Researcher: The target is a serine protease from Chamaesiphon.

Target sequence: MNAKIIASLLITSLTCTGISISPPTPAIAKPPAPTIANRVYARANPAVVTIRGNSGHGSGFIISADGYVITNAHVVQNQPAIVTLMMADGKTEIPADLVGFAKNGVDLALLKINRPGKKFPTVALGRMKSVKVGDNTYAIGTPLHEAFQNTLTTGIVSAMRDDGKYIQHNAAINPGNSGGPLLNDAGEVIGVNTLVLGRKTGNVGLSYAISADVIRQFILDARNGNSSPVATIDSK

Starting minibinder: MLRVTEDGDVSDEELKKLELFHENLKAMVENQAKLIRDSIPDPKEAEEFVEDLRKGGPQKMPDQADALIKKRKAKDQ

Modeller: Every structure and binding outcome here is computed, and none is measured.

Researcher: If the starting binder acquires Arg3Pro, which way does binding move?

Modeller: Probably nowhere; predicted binding stays flat. Arg3, in the binder's strand, rests against target Asp234, while proline finds no steady partner. Binder Val4 also loses its backbone hydrogen bond to that aspartate, apparently at little cost. The starting design remains the current lead.

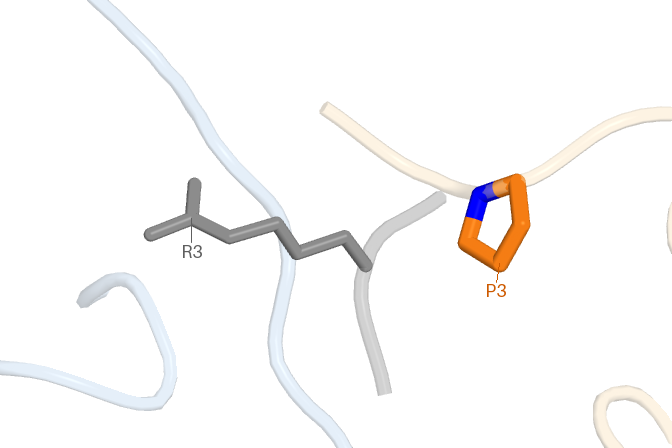
Arg3Pro, with the old binder laid onto the new pose, the old side chain gray and the new orange; target residues, otherwise blue, are too distant to appear. Throughout, dashed lines are the polar contacts of just the one model drawn; some don't hold up in repeat predictions, and the text doesn't count them.

Researcher: Quick check on Leu18Glu: gain, loss or wash?

Modeller: A large predicted loss. Leu18, in the binder's first helix, only grazes target Ala231, yet with glutamate the binder has no reliable placement. A charge may be unwelcome in nonpolar surroundings, though that faint contact explains little.

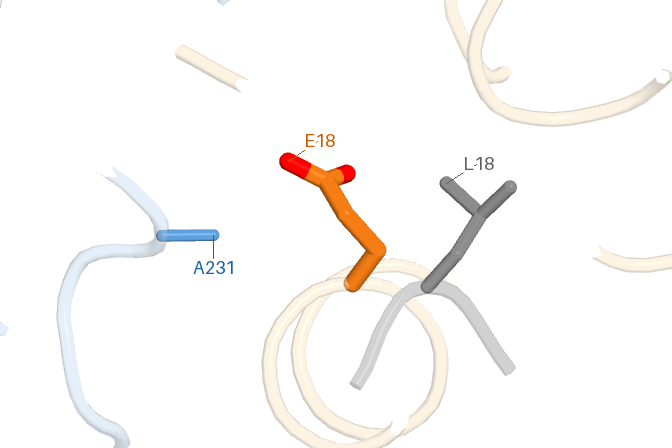
Leu18Glu beside target Ala231.

Researcher: Does Lys34Tyr leave the target bound more firmly?

Modeller: No, far less firmly in the prediction. Lys34, on the binder's first helix, forms a salt bridge with target Asp162. Tyrosine cannot supply that positive charge, which may be why no convincing complex emerges.

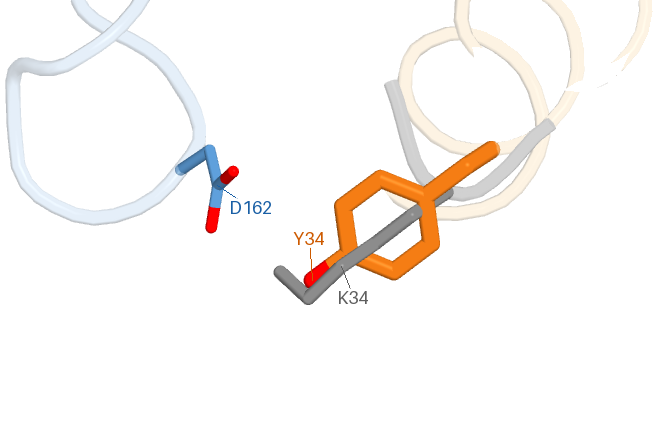
Lys34Tyr beside target Asp162.

Researcher: Does the Lys17His candidate lose or gain affinity?

Modeller: It loses a great deal of predicted affinity. Lys17, also on the first helix, lies against target Pro229, and with histidine the binding position becomes uncertain. The ring may fit poorly where a flexible chain lies comfortably.

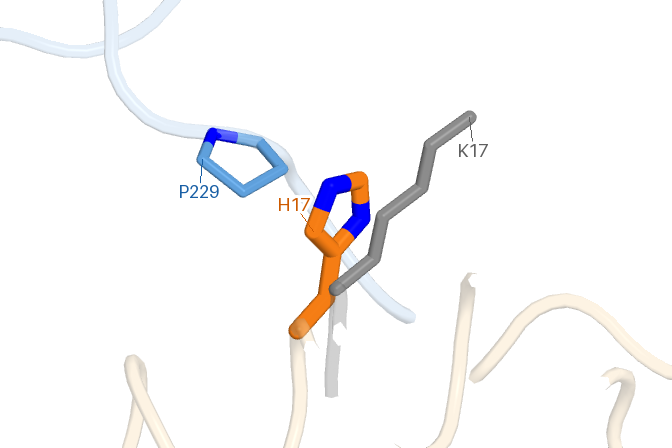
Lys17His laid onto the earlier pose, near target Pro229.

Researcher: Does Lys17Arg/Leu35Ala make the association less stable?

Modeller: Yes, the modelled association is much less stable, with no dependable arrangement. In the current lead, Lys17 meets target Pro229 and Leu35 nestles among target Arg161, Tyr166 and Tyr208. Alanine would probably leave that patch underfilled, but either change could be responsible.

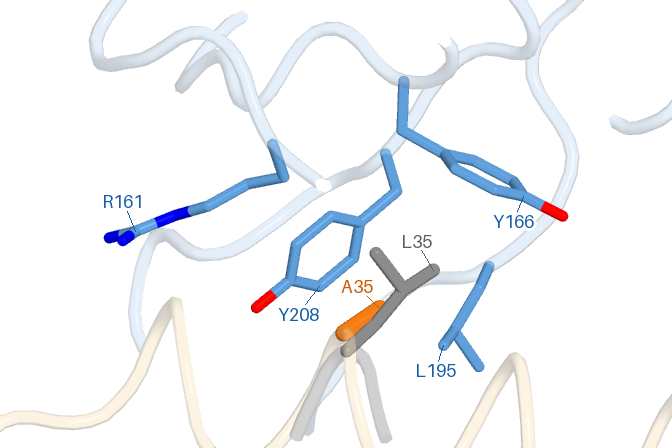
Leu35Ala laid onto the earlier pose, with target Arg161, Tyr166, Leu195 and Tyr208.

Researcher: Is Met28His/Phe49Leu a poorer binder than the current lead?

Modeller: Yes, it is predicted to be far poorer. Binder Met28 sits against target Ala73, Gly105 and Asp107, while Phe49, on the binder's second helix, covers target Leu197 and Arg199. The candidate cannot be placed with confidence. A polar ring at one site or reduced bulk at the other could spoil the fit.

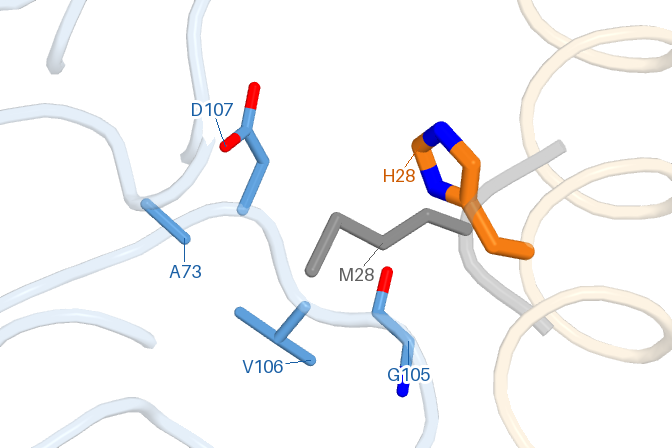
Met28His laid onto the earlier pose, with target Ala73, Gly105, Val106 and Asp107.

Researcher: Suppose the current lead takes Asp38Asn. Where does binding go?

Modeller: Sharply downward, the prediction says. Asp38, on the binder's first helix, only brushes target Arg161, yet asparagine leaves no trustworthy bound structure. Lost charge attraction is plausible, but the contact is too slight to establish it.

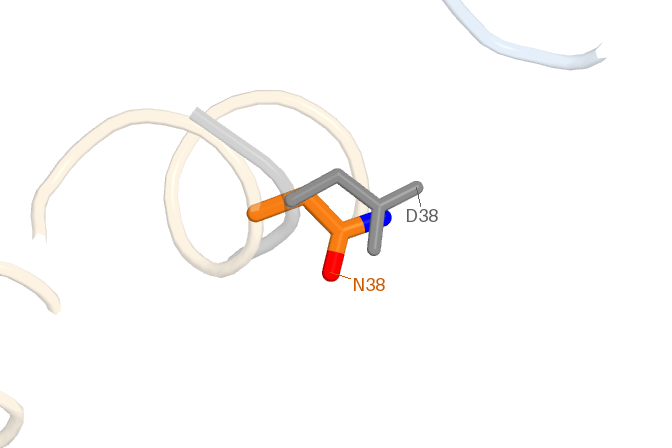
Asp38Asn, with no target residue near enough to draw.

Researcher: Met28Ile: gain, loss or wash?

Modeller: A predicted gain. Isoleucine, in the first helix, keeps target Gly105 and Asp107 and trades Ala73 for Val106. Its compact, nonpolar shape may suit this target loop better. Binder Phe21 and Leu25 also reach target Gln77, although binder Val4 loses its hold on target Ile233 and Asp234. This becomes the current lead.

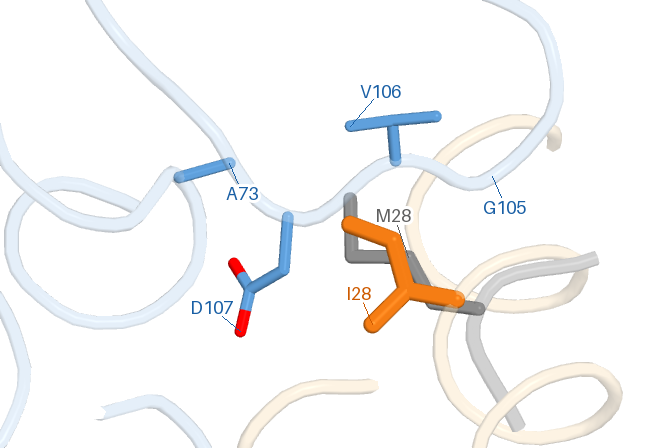
Met28Ile among target Ala73, Gly105, Val106 and Asp107.

Researcher: Is the target held more firmly with Lys17Val?

Modeller: No, about as firmly, by prediction. Binder Lys17 now touches target Pro229 and Ala231, whereas valine makes no lasting contact. Binder Leu25 gains target His74, perhaps offsetting this and the hydrogen bonds lost between binder Asn24 and target Ala102 and Gly105. Lysine stays.

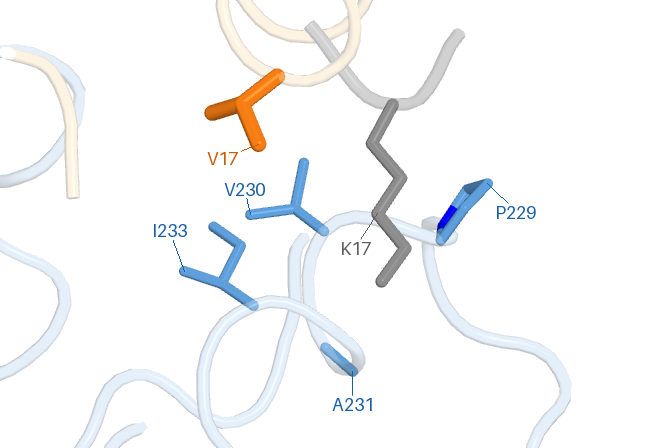
Lys17Val with target Pro229, Val230, Ala231 and Ile233.

Researcher: Does Lys17Ala gain or lose affinity against the current lead?

Modeller: It loses predicted affinity. Alanine scarcely reaches target Pro229 and Ala231, where lysine rests, and binder Ile36 and Ser39 lose packing against target Leu195 and Tyr208, respectively. Since valine is tolerated without steady contact, shorter reach alone does not explain this.

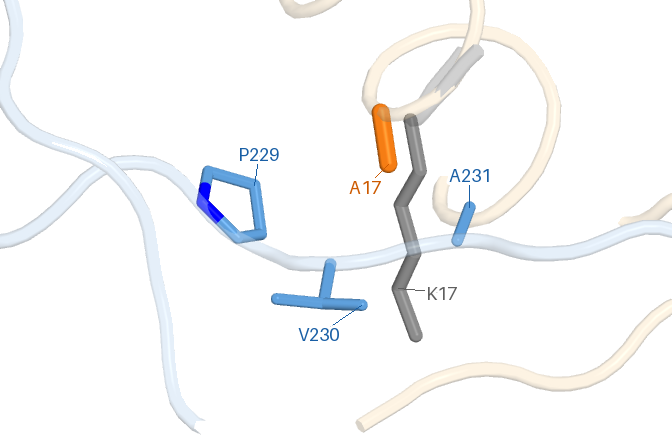
Lys17Ala with target Pro229, Val230 and Ala231.

Researcher: Does Gln32Val destabilize the association?

Modeller: Yes, severely in the prediction, leaving the binder's placement unresolved. Gln32, on the binder's first helix, hydrogen-bonds to target Thr194 and leans on Leu195 beside it. Valine is shorter and its side chain cannot hydrogen-bond, suggesting that this site needs reach and a polar tip.

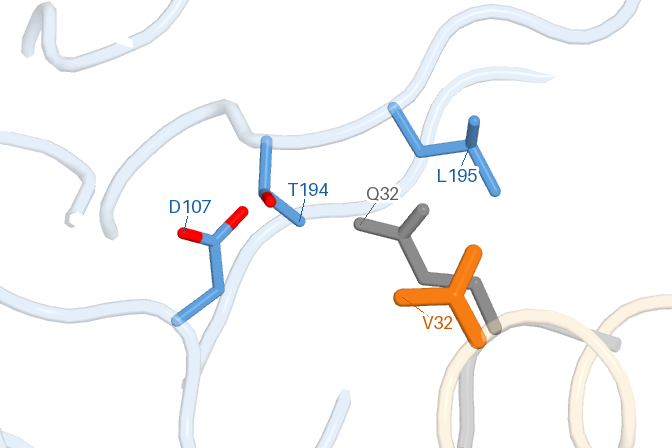
Gln32Val with target Asp107, Thr194 and Leu195.

Researcher: Does Ile40Val make a poorer binder?

Modeller: No, a better one is predicted. Ile40, in the loop after the binder's first helix, presses on target Leu206, while valine only skims Leu197 and Leu206 there. Elsewhere, binder Leu2 gains a backbone hydrogen bond to target Val230 and contact with Ala231, though some other contacts go. The smaller side chain may let the binder settle differently. The current lead now carries Met28Ile/Ile40Val.

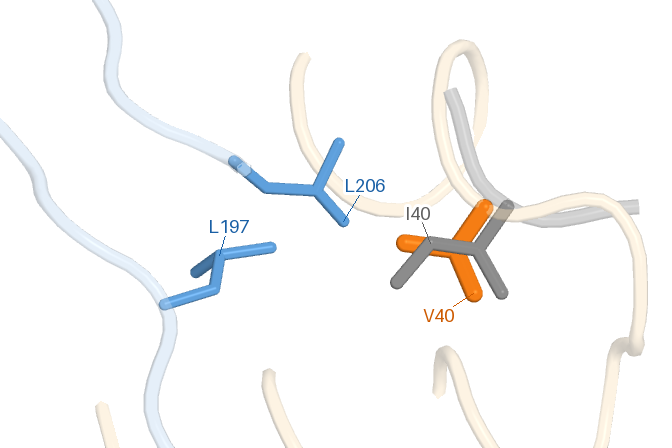
Ile40Val near target Leu197 and Leu206.

Researcher: If we add Pro58Met/Leu68Val, which direction does binding take?

Modeller: Upward, according to the prediction. Both sit in the binder's third helix. Methionine keeps proline's contact with target His74, and valine settles against target Ile233, which leucine hardly reaches. Binder Met61 joins it there. Better hydrophobic cover of that isoleucine may help, but neither change can be credited alone. Both enter the current lead.

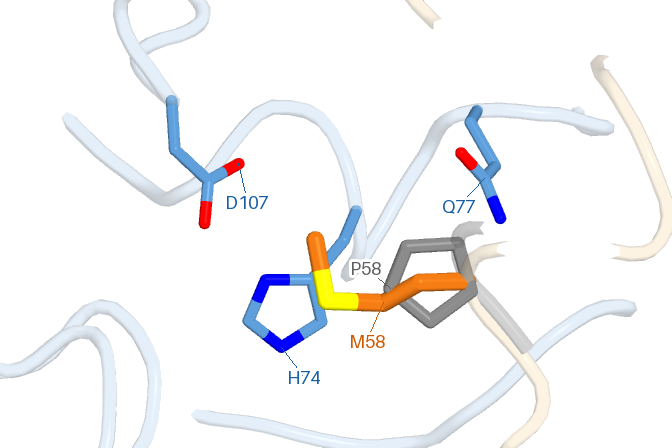
Pro58Met with target His74, Gln77 and Asp107.

Researcher: Is Ile36Met a gain, a loss or a wash?

Modeller: A predicted wash. From the first helix, either side chain lies against target Leu195 and Leu197, so this greasy patch seems to accept both shapes. Isoleucine stays.

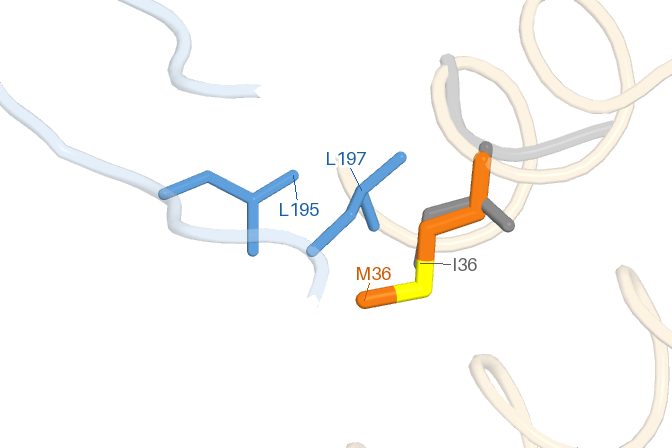
Ile36Met beside target Leu195 and Leu197.

Researcher: Does Val4Thr give a firmer hold on the target?

Modeller: No, the computed hold is far weaker. Val4, in the binder's strand, makes backbone hydrogen bonds with target Thr232 and Asp234 and touches Ile233 between them. Threonine keeps no steady contact, and binder Leu2 loses its backbone bond to target Val230. A hydroxyl replacing a methyl probably suits this nonpolar spot poorly and loosens the strand pairing.

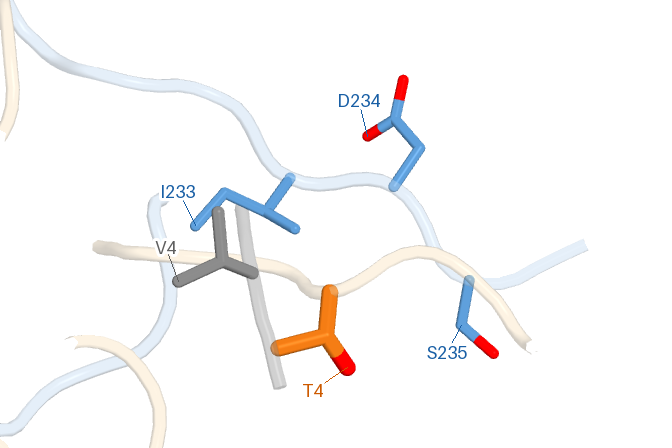
Val4Thr, with the old binder laid onto the new pose, near target Ile233, Asp234 and Ser235.

Researcher: Does affinity rise or fall with Leu25Lys/Val68Ala?

Modeller: Predicted affinity falls steeply. Leu25, on the binder's first helix, rests on target Phe101, whereas lysine meets target Gln77 instead. Alanine gives up valine's contact with target Ile233, and binder Phe21 parts from target Pro229 and Val230. Both changes remove hydrophobic contact, so either could account for it.

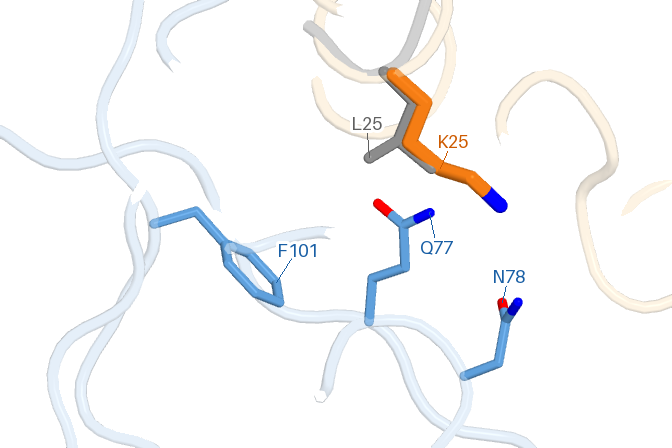
Leu25Lys with target Gln77, Asn78 and Phe101.

Researcher: Is the association less stable with Arg3Lys/Ile28Val?

Modeller: No, modelled stability is about the same. Lysine, like arginine, has only a glancing contact with target Thr232. Valine keeps target Gly105 and Asp107 but loses Val106, while binder Ser39 gains target Arg161. A smaller branched side chain seems tolerable in this pairing. The current lead stands.

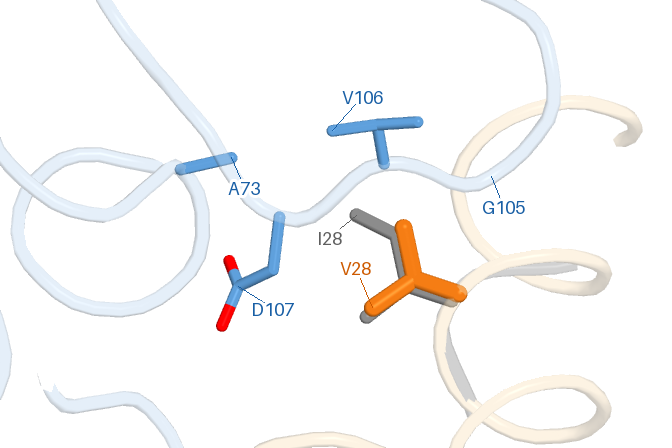
Ile28Val among target Ala73, Gly105, Val106 and Asp107.

Researcher: Which candidate is best overall?

Modeller: The one carrying Met28Ile/Ile40Val/Pro58Met/Leu68Val. It is predicted to bind far better than the start, with a confidently modelled interface.

Its sequence: MLRVTEDGDVSDEELKKLELFHENLKAIVENQAKLIRDSVPDPKEAEEFVEDLRKGGMQKMPDQADAVIKKRKAKDQ

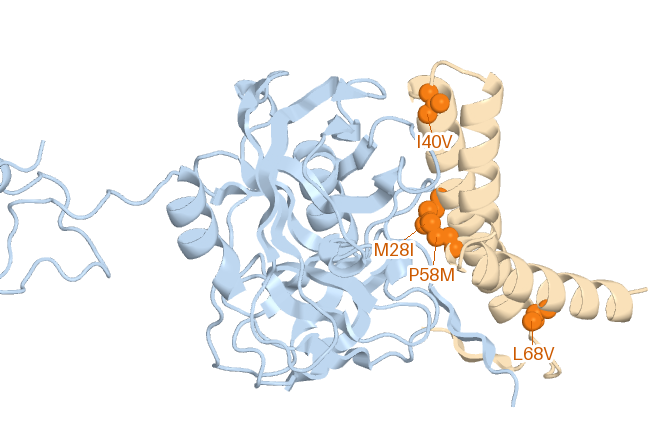
The whole final complex, with the target pale blue, the binder pale orange and side chains that differ from the start as orange spheres.

Researcher: What does this target want from a binder?

Modeller: The predictions favor a binder strand paired through Leu2 and Val4 with the target's Val230 to Asp234 stretch, and nonpolar binder residues Val4, Met61 and Val68 around target Ile233.

Along the binder's first helix, they favor hydrophobic Phe21 and Leu25 on target Phe101, a branched nonpolar residue at 28 against the target's Gly105 loop, leucine at 35 by target Tyr166 and Tyr208, and isoleucine or methionine at 36. Binder Asn24, Asn31, Gln32 and Ser39 supply hydrogen bonds. Beyond that helix, valine is preferred at 40, and methionine at 58 is favored together with valine at 68. Binder position 3 appears permissive.

In the binder, the predictions disfavor threonine at 4, histidine or alanine at 17, glutamate at 18, valine at 32, tyrosine at 34 and asparagine at 38. The results at 18 and 38 argue for caution in altering charge even where a residue hardly meets the target.